# Designing a minibinder against a DUF3168 protein

The chemical problem at this site is to cover exposed aromatic rings while also satisfying the polar and charged groups around them. The target, a DUF3168 domain-containing protein from Bacillota, presents this mixture on its strands, the adjoining loops and a helix. The binder is a 92-residue miniprotein. All structures and binding effects described here come from computation, not measurement.

Target sequence: MYDINLELRDILKQIDGVNVCFAYPDNFNKLPAIAYYTLTDKGSMSYDNTVVTNDTTVQIDIYADYPQTCFELSERVYKLLTDNEYYHEMTMDVPNPDDKSIKHKTMRFTKVVERND

Starting binder sequence: GVYRLRVPDLRLVFRIDIAANGRVEVRSEDNPNREVRYPNQGDLLLVVANDDDGRRWAILVYREPRGLEQVPTRAAAMAEDGEVLPATVVLQ

Backbone model:
């Protein structure tokens, strides 16, 4: 079974100086942080009918003290994921009304992975 | 509106309050001491909590536009190791 969460973690840990976490940082004492998780996706049929591919959507959340840090990390995430066959779908800034000192940028990518019936 | 989010296999139950202005609040109904994080994710409401064994779950609540609102319609729970469990979100 292809483990996209493990792949994401391994790729993102190539970025020095960031706290890489599943889903959400345990706390904001270790910024910058990058959280990752996958969204459930529909299966894709292959044209040979013996292999079914999934379009798997992944979401990457970047948390930092400064907006420029989020921007710089988003560029590094973009390059690392696109170099590993992820397709970029969107990047957006996300407000944090509970703590305006935390800057949050979210990114979404898609990857096609094989699965067997 | 008020929604109830359930992950039956984990016996997790959450209340989701979505105000008319789009503000979201989430709390556990199965355990009032359970810490719940619910970062704003645009068209996705991410609910993060640990189960009773301390295992972390990302509970994905998918929302669809209805006028100017983003309405919860579907949910699923995912653990770090990729295990997926069914979840439901129901308007109260």
């Amino acid at each position: 079974m292809y483990d996209i969460n493990l792949e994401l973690r391994d790729i993102l840990k190539q970025i020095d100086g960031v706290n890489v976490c599943f889903a959400y940082p345990d706390n904001f004492n270790k910024l910058p942080a990058i959280a990752y998780y996958t969204l459930t996706d529909k299966g894709s049929m292959s044209y040979d009918n013996t292999v079914v591919t999934n379009d798997t959507t992944v979401q990457i959340d970047i948390y930092a003290d400064y907006p420029q840090t989020c921007f710089e990390l988003s560029e590094r995430v973009y390059k690392l994921l696109t170099d590993n066959e992820y397709y970029h779908e969107m990047t957006m800034d996300v407000p944090n009304p509970d703590d305006k000192s935390i800057k949050h940028k979210t990114m979404r990518f898609t990857k096609v992975v094989e699965r067997n019936d | 509106g008020v929604y109830r989010l359930r992950v039956p296999d984990l016996r997790l139950v959450f209340r989701i309050d979505i105000a008319a202005n789009g503000r979201v609040e989430v709390r556990s109904e199965d355990n009032p001491n359970r810490e719940v994080r619910y970062p704003n994710q645009g068209d996705l409401l991410l609910v993060v909590a640990n189960d009773d064994d301390g295992r972390r779950w990302a509970i994905l609540v998918y929302r669809e536009p209805r006028g100017l609102e983003q309405v919860p319609t579907r949910a699923a729970a995912m653990a770090e190791d990729g295990e997926v469990l069914p979840a439901t979100v129901v308007l109260q």

Each design is made from, and compared with, the best one so far, called the baseline. Mutations are always in the binder.

## 1. Position 58

What happens with glutamate in place of Ala58?

Prediction: The calculation strongly disfavors it. Ala58, on binder strand 6, rests against the target's Phe22, whereas the mutant has no reliable docked arrangement. A plausible reason is that a larger, charged side chain fits poorly where a methyl group meets an aromatic ring.

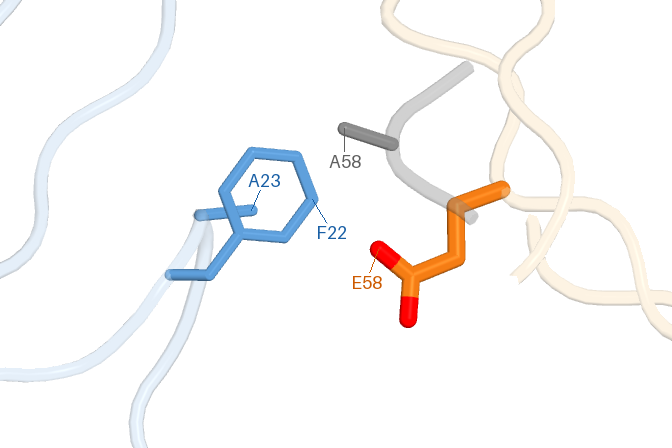
Glutamate in place of Ala58 near target Phe22 and Ala23, with the old side chain gray, the new one orange and target residues blue. In every panel, a dashed line is a polar contact in that particular model; the discussion ignores those that don't recur across predictions.

## 2. Position 46

How does alanine in place of Leu46 fare?

Prediction: Predicted binding is weaker. Leu46, on strand 5, lies against target Tyr37. With alanine, the complex cannot be modelled with confidence, perhaps because a methyl group is too short to cover the ring.

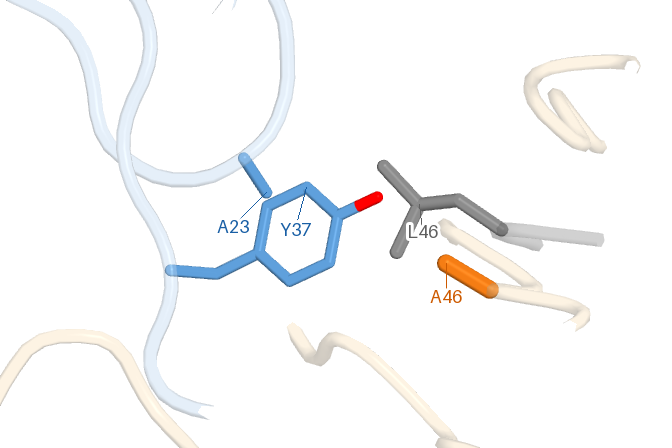
Alanine in place of Leu46, with target Ala23 and Tyr37.

## 3. Positions 35 and 78

What follows from proline in place of Glu35 and glutamine in place of Met78?

Prediction: The predicted effect is positive, and this design becomes the baseline. Loop position 35 makes no lasting target contact with either residue. On strand 7, Met78 leans on target Thr38. Glutamine keeps that contact, reaches target Phe22, and hydrogen-bonds to target Asn5 and the Thr38 backbone. An amide seems suited to this polar spot, although the proline may also contribute.

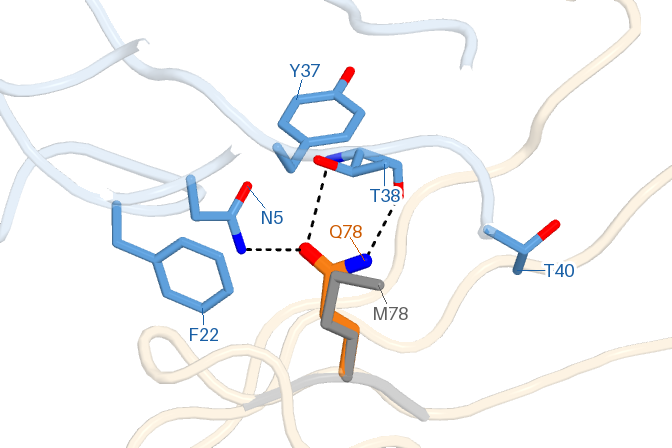
Glutamine in place of Met78, with target Asn5, Phe22, Tyr37, Thr38 and Thr40.

## 4. Positions 60 and 80

What is the effect of lysine in place of Leu60 and aspartate in place of Glu80?

Prediction: This is a much poorer predicted binder. On strand 6, Leu60 covers target Tyr37 and Leu39; lysine trades this for a hydrogen bond to the target's Thr38 backbone. In its loop, Glu80 touches target Phe22, hydrogen-bonds to Tyr36 and, through its backbone, to Asn5. The shorter aspartate retains only Phe22. Either the lost nonpolar cover or the lost reach could be responsible.

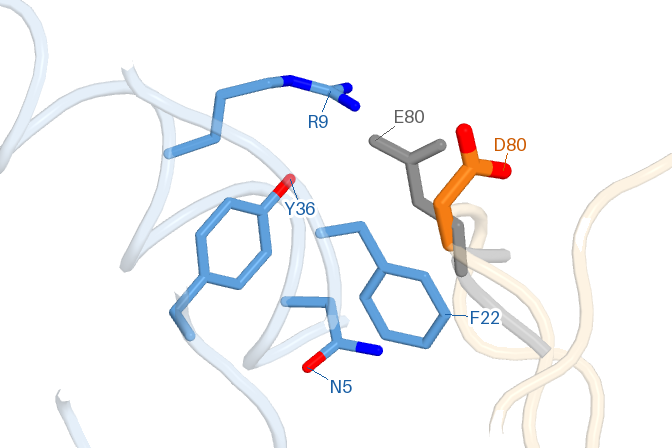
Aspartate in place of Glu80, with target Asn5, Arg9, Phe22 and Tyr36.

## 5. Positions 37 and 39

How does the design respond to phenylalanine in place of Arg37 and leucine in place of Pro39?

Prediction: The pair is disfavored by the calculation. Both original residues, on strand 4, lie against target Tyr24. Phenylalanine stays there, but leucine meets target His104 instead, and binder Glu80 loses its backbone hydrogen bond to target Asn5. Extra hydrophobic bulk does not appear to help, though the separate effects are unknown.

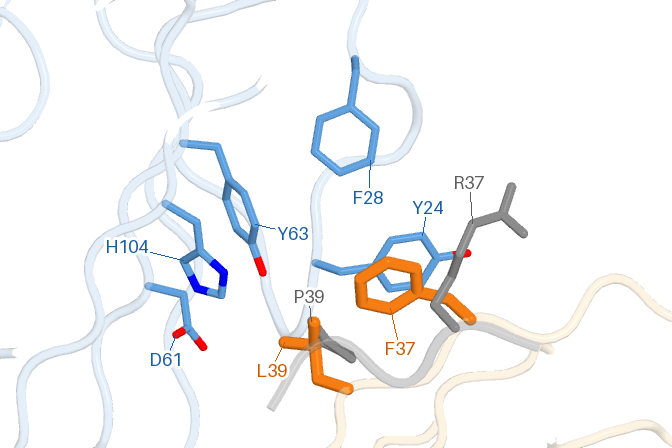
Leucine in place of Pro39 and phenylalanine in place of Arg37, with target Tyr24, Phe28, Asp61, Tyr63 and His104.

## 6. Positions 46 and 62

What about tyrosine in place of Leu46 and leucine in place of Tyr62?

Prediction: The mutations are predicted to be very damaging, and no dependable pose emerges. In the baseline, Leu46 meets target Tyr37, while Tyr62, on strand 6, hydrogen-bonds to target Thr40. A leucine side chain cannot form that bond, and a ring at 46 may fit badly.

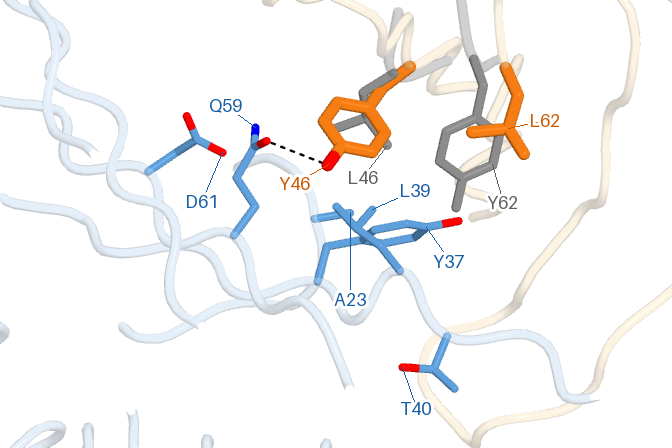
Tyrosine in place of Leu46 and leucine in place of Tyr62, with target Ala23, Tyr37, Leu39, Thr40, Gln59 and Asp61.

## 7. Positions 58 and 60

What comes of leucine in place of Ala58 and serine in place of Leu60?

Prediction: Predicted binding is far weaker. Leu58 extends beyond target Phe22 to Ala23 and Tyr37, but serine abandons Leu60's contacts with Tyr37 and Leu39. Binder Arg37 gains a hold on target Asp26, yet binder Asp43 loses its salt bridge to target Arg108, and binder Val48 leaves target Ala23 and Tyr24. Moving bulk along the strand may change how the binder sits.

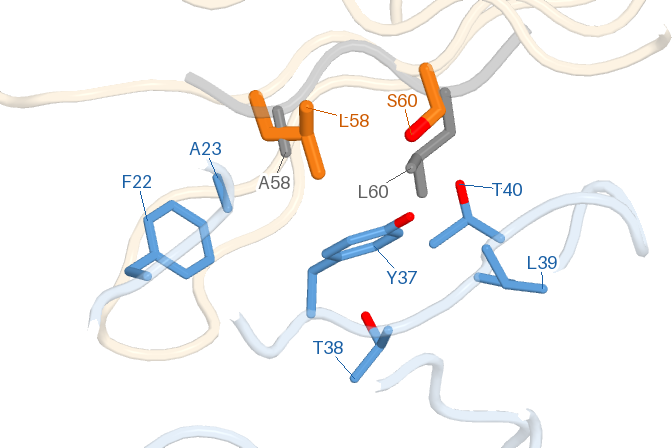
Leucine in place of Ala58 and serine in place of Leu60, with target Phe22, Ala23, Tyr37, Thr38, Leu39 and Thr40.

## 8. Positions 46 and 80

How do glutamine in place of Leu46 and alanine in place of Glu80 perform?

Prediction: The predicted effect is strongly negative. Gln46 still touches target Tyr37 and adds contact with Ala23, including a hydrogen bond to its backbone. Ala80 remains on target Phe22 without Glu80's bonds to Asn5 and Tyr36, and binder Arg56 slips off Phe22. The new hydrogen bond apparently cannot offset these losses and the added polarity beside Tyr37.

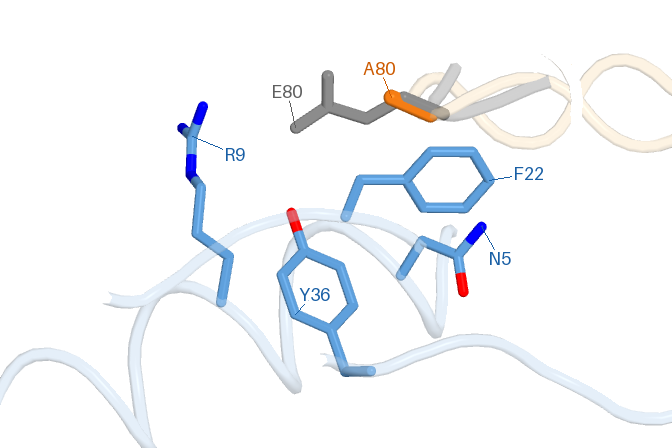
Alanine in place of Glu80, with target Asn5, Arg9, Phe22 and Tyr36.

## 9. Positions 44 and 46

What results from phenylalanine in place of both Leu44 and Leu46?

Prediction: The calculation disfavors this by a wide margin. Both strand 5 leucines contact target Tyr37. Phe44 turns to target Leu39 and Arg108, while Phe46 keeps Tyr37 and adds Ala23. Binder Gln78 shifts its packing from target Thr38 to Tyr37. The contacts do not clearly explain the result; rigid rings may simply fit less well.

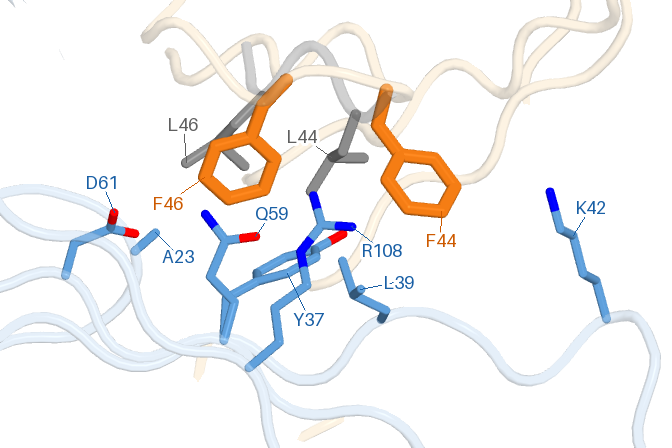
Phenylalanine in place of Leu44 and Leu46, with target Ala23, Tyr37, Leu39, Lys42, Gln59, Asp61 and Arg108.

## 10. Positions 74 and 79

What changes with lysine in place of Arg74 and valine in place of Ala79?

Prediction: The result is a poorer predicted binder. On strand 7, lysine reaches target Asp41, where arginine has no persistent partner. Valine, like alanine, only grazes target Asn5 and Phe22. Neighboring binder Glu80 packs more closely with target Tyr36 but loses its backbone bond to Asn5, so the branched valine may disturb that loop.

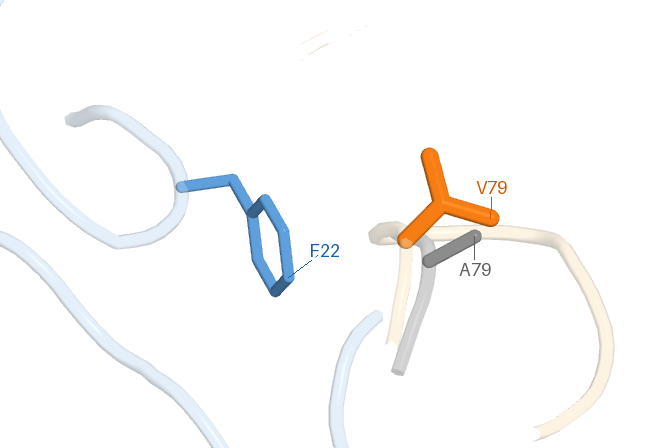
Valine in place of Ala79, with target Phe22.

## 11. Position 39

What does serine in place of Pro39 do?

Prediction: It is predicted to be advantageous, and it joins the baseline. Proline's contact with target Tyr24 disappears, and serine only brushes target Val94 and His104. However, binder Arg37 gains a hydrogen bond to the target's Asp26 backbone, and binder Gln41 settles against Val94. A small, flexible residue may let its neighbors fit better, an effect not seen in the design carrying leucine here.

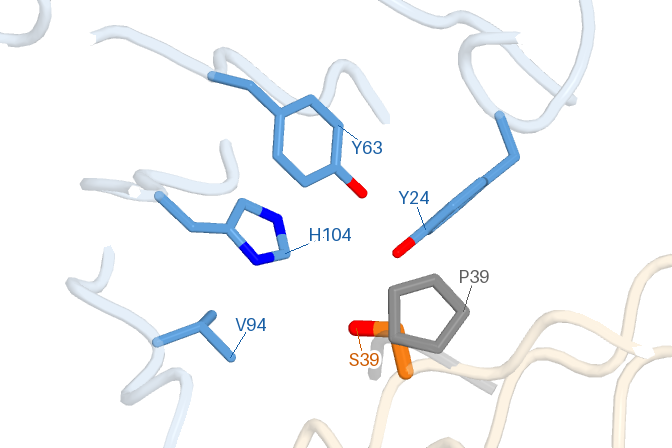
Serine in place of Pro39, with target Tyr24, Tyr63, Val94 and His104.

## 12. Positions 23 and 74

What is the outcome with lysine in place of Arg23 and histidine in place of Arg74?

Prediction: Predicted binding is essentially unchanged, so the baseline stays. Arg23, on strand 3, rests on target Pro97 and forms a salt bridge with Asp98, while Arg74 skims target Thr40. Neither replacement holds a target contact, which suggests that these peripheral interactions contribute little.

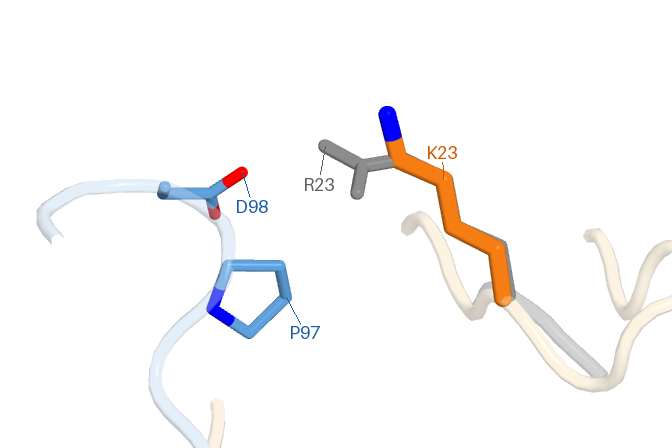
Lysine in place of Arg23, with target Pro97 and Asp98.

## 13. Positions 53 and 76

Where do glutamine in place of Asp53 and serine in place of Ala76 leave the design?

Prediction: They are predicted to be tolerated, with no gain to carry forward. Loop position 53 has no regular target partner before or after. On strand 7, serine makes the same glancing contact with target Thr40 as alanine, so the interface hardly changes.

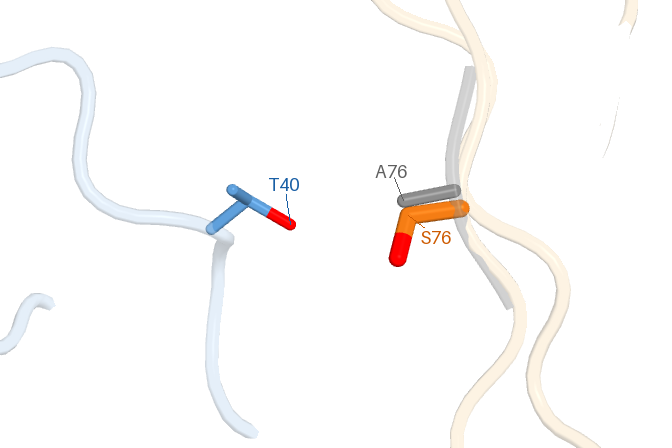
Serine in place of Ala76, with target Thr40.

## 14. Positions 38 and 76

What happens with tryptophan in place of Tyr38 and asparagine in place of Ala76?

Prediction: The predicted effect is neutral, and the baseline stands. Either ring at position 38, on strand 4, only skirts target Tyr24. Asn76 turns a slight contact with target Thr40 into a hydrogen bond, and binder Arg74 gains a salt bridge to target Asp41. Such bonds at the rim may do little more than replace bonds to water.

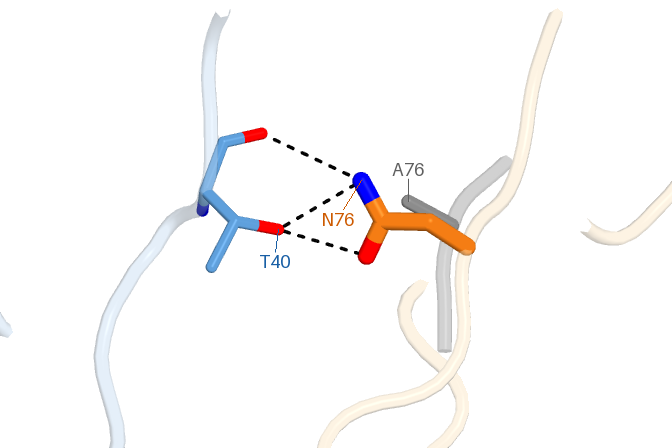
Asparagine in place of Ala76, with target Thr40.

## 15. Positions 58 and 80

How do tyrosine in place of Ala58 and glutamine in place of Glu80 fare?

Prediction: This design is a far poorer predicted binder. Tyr58 adds target Ala23 to the Phe22 contact, while binder Leu46 moves from target Tyr37 to Tyr24, suggesting crowding. Gln80 keeps Phe22 but loses the bonds to target Asn5 and Tyr36. Matching glutamate's length does not preserve them here, though the tyrosine could share the blame.

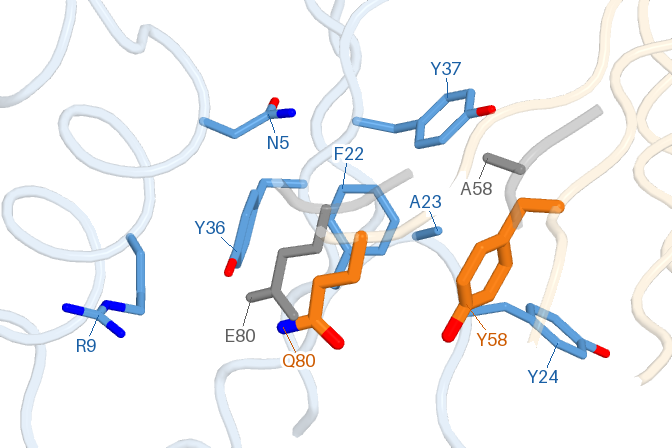
Glutamine in place of Glu80 and tyrosine in place of Ala58, with target Asn5, Arg9, Phe22, Ala23, Tyr24, Tyr36 and Tyr37.

## 16. Positions 46 and 80

What follows from glycine in place of Leu46 and glutamine in place of Glu80?

Prediction: Predicted binding is much weaker, with no trustworthy model of the complex. Glycine removes the side chain that covers target Tyr37 and may loosen its own strand. Glutamine removes the charge from a residue that hydrogen-bonds to target Tyr36. Both changes could matter.

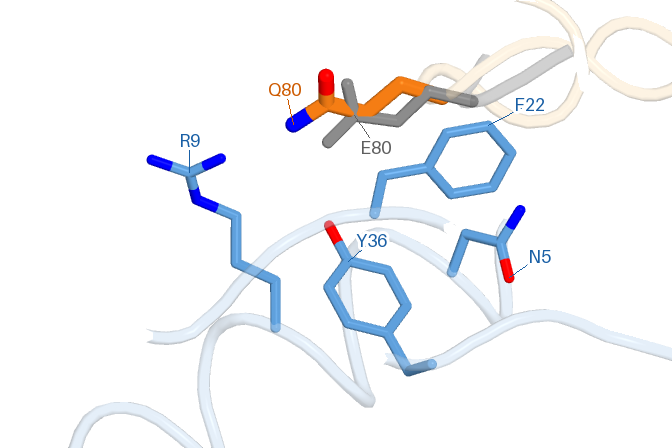
Glutamine in place of Glu80, with target Asn5, Arg9, Phe22 and Tyr36.

## 17. Positions 40 and 46

What is the effect of leucine in place of Asn40 and isoleucine in place of Leu46?

Prediction: The pair is predicted to be highly damaging. On strand 4, Asn40's faint contact with target Val94 disappears, while Ile46 still meets target Tyr37. These small differences do not account for the outcome. Isoleucine's branching may matter, or Asn40 may help shape the adjacent binder loop.

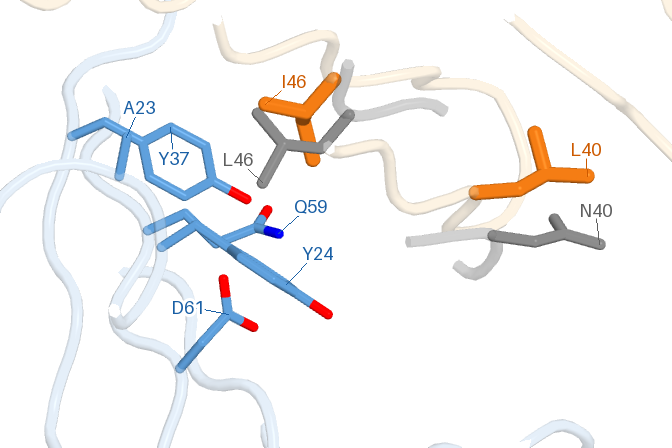
Isoleucine in place of Leu46 and leucine in place of Asn40, with target Ala23, Tyr24, Tyr37, Gln59 and Asp61.

## 18. Positions 48 and 63

What comes of alanine in place of Val48 and glutamine in place of Arg63?

Prediction: The calculation favors this design, which becomes the baseline. On strand 5, Val48 touches target Ala23 and Tyr24; alanine keeps only Tyr24. Position 63, on strand 6, has no sustained target contact either way. Less bulk at 48 might ease the fit, but the contacts leave the gain unexplained, and neither mutation is tested alone.

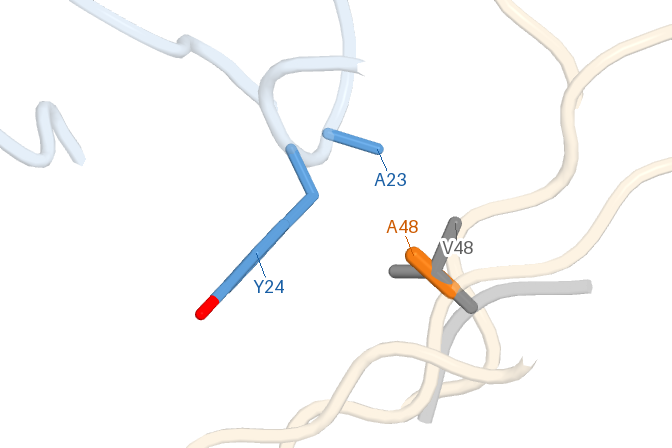
Alanine in place of Val48, with target Ala23 and Tyr24.

## The best design

Design 18 is the best overall, a far better predicted binder than the start, with a confidently modelled interface. It carries Pro35, Ser39, Ala48, Gln63 and Gln78.

Final binder sequence: GVYRLRVPDLRLVFRIDIAANGRVEVRSEDNPNRPVRYSNQGDLLLVAANDDDGRRWAILVYQEPRGLEQVPTRAAAQAEDGEVLPATVVLQ

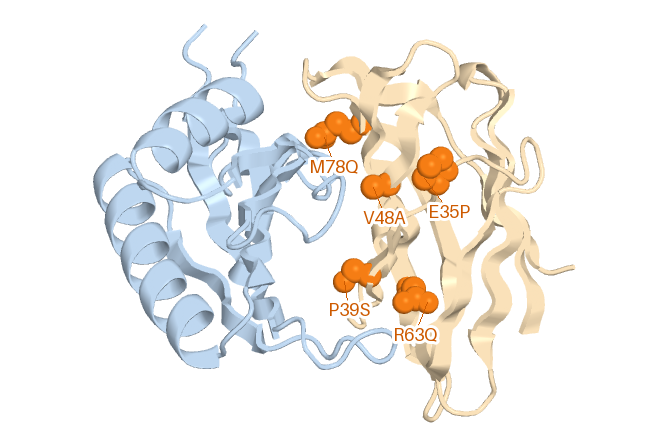
The whole final complex, with the target pale blue, the binder pale orange and side chains that differ from the start as orange spheres.

## What this target wants

The predictions favor closely fitted nonpolar side chains over the target's aromatics: binder Leu46 on Tyr37, Leu60 on Tyr37 and Leu39, Ala58 on Phe22, and Ala48 on Tyr24. Every design that replaces Leu46, Ala58 or Leu60 is disfavored, although only positions 46 and 58 are tested singly.

Around this center, they favor polar groups with suitable reach. Binder Gln78 bonds to target Asn5 and Thr38. Binder Glu80 engages target Asn5, Arg9 and Tyr36, and every design replacing it, always alongside another mutation, is strongly disfavored. A small serine at binder position 39 is favored over proline.

The final model also pairs binder Gln41 with target Tyr37, Gln59 and Asp61, binder Asp43 with target Arg108, binder Arg37 and Arg56 with target Tyr24 and Asp26, and binder Tyr62 with target Thr40. None of these binder residues is tested alone.

The predictions argue against charge or bulk at 58, reshaping Leu46, polar replacements at 60, and shortening or neutralizing Glu80. Binder positions 23, 38, 53, 74 and 76 appear more forgiving, but extra contacts at that rim bring no predicted gain.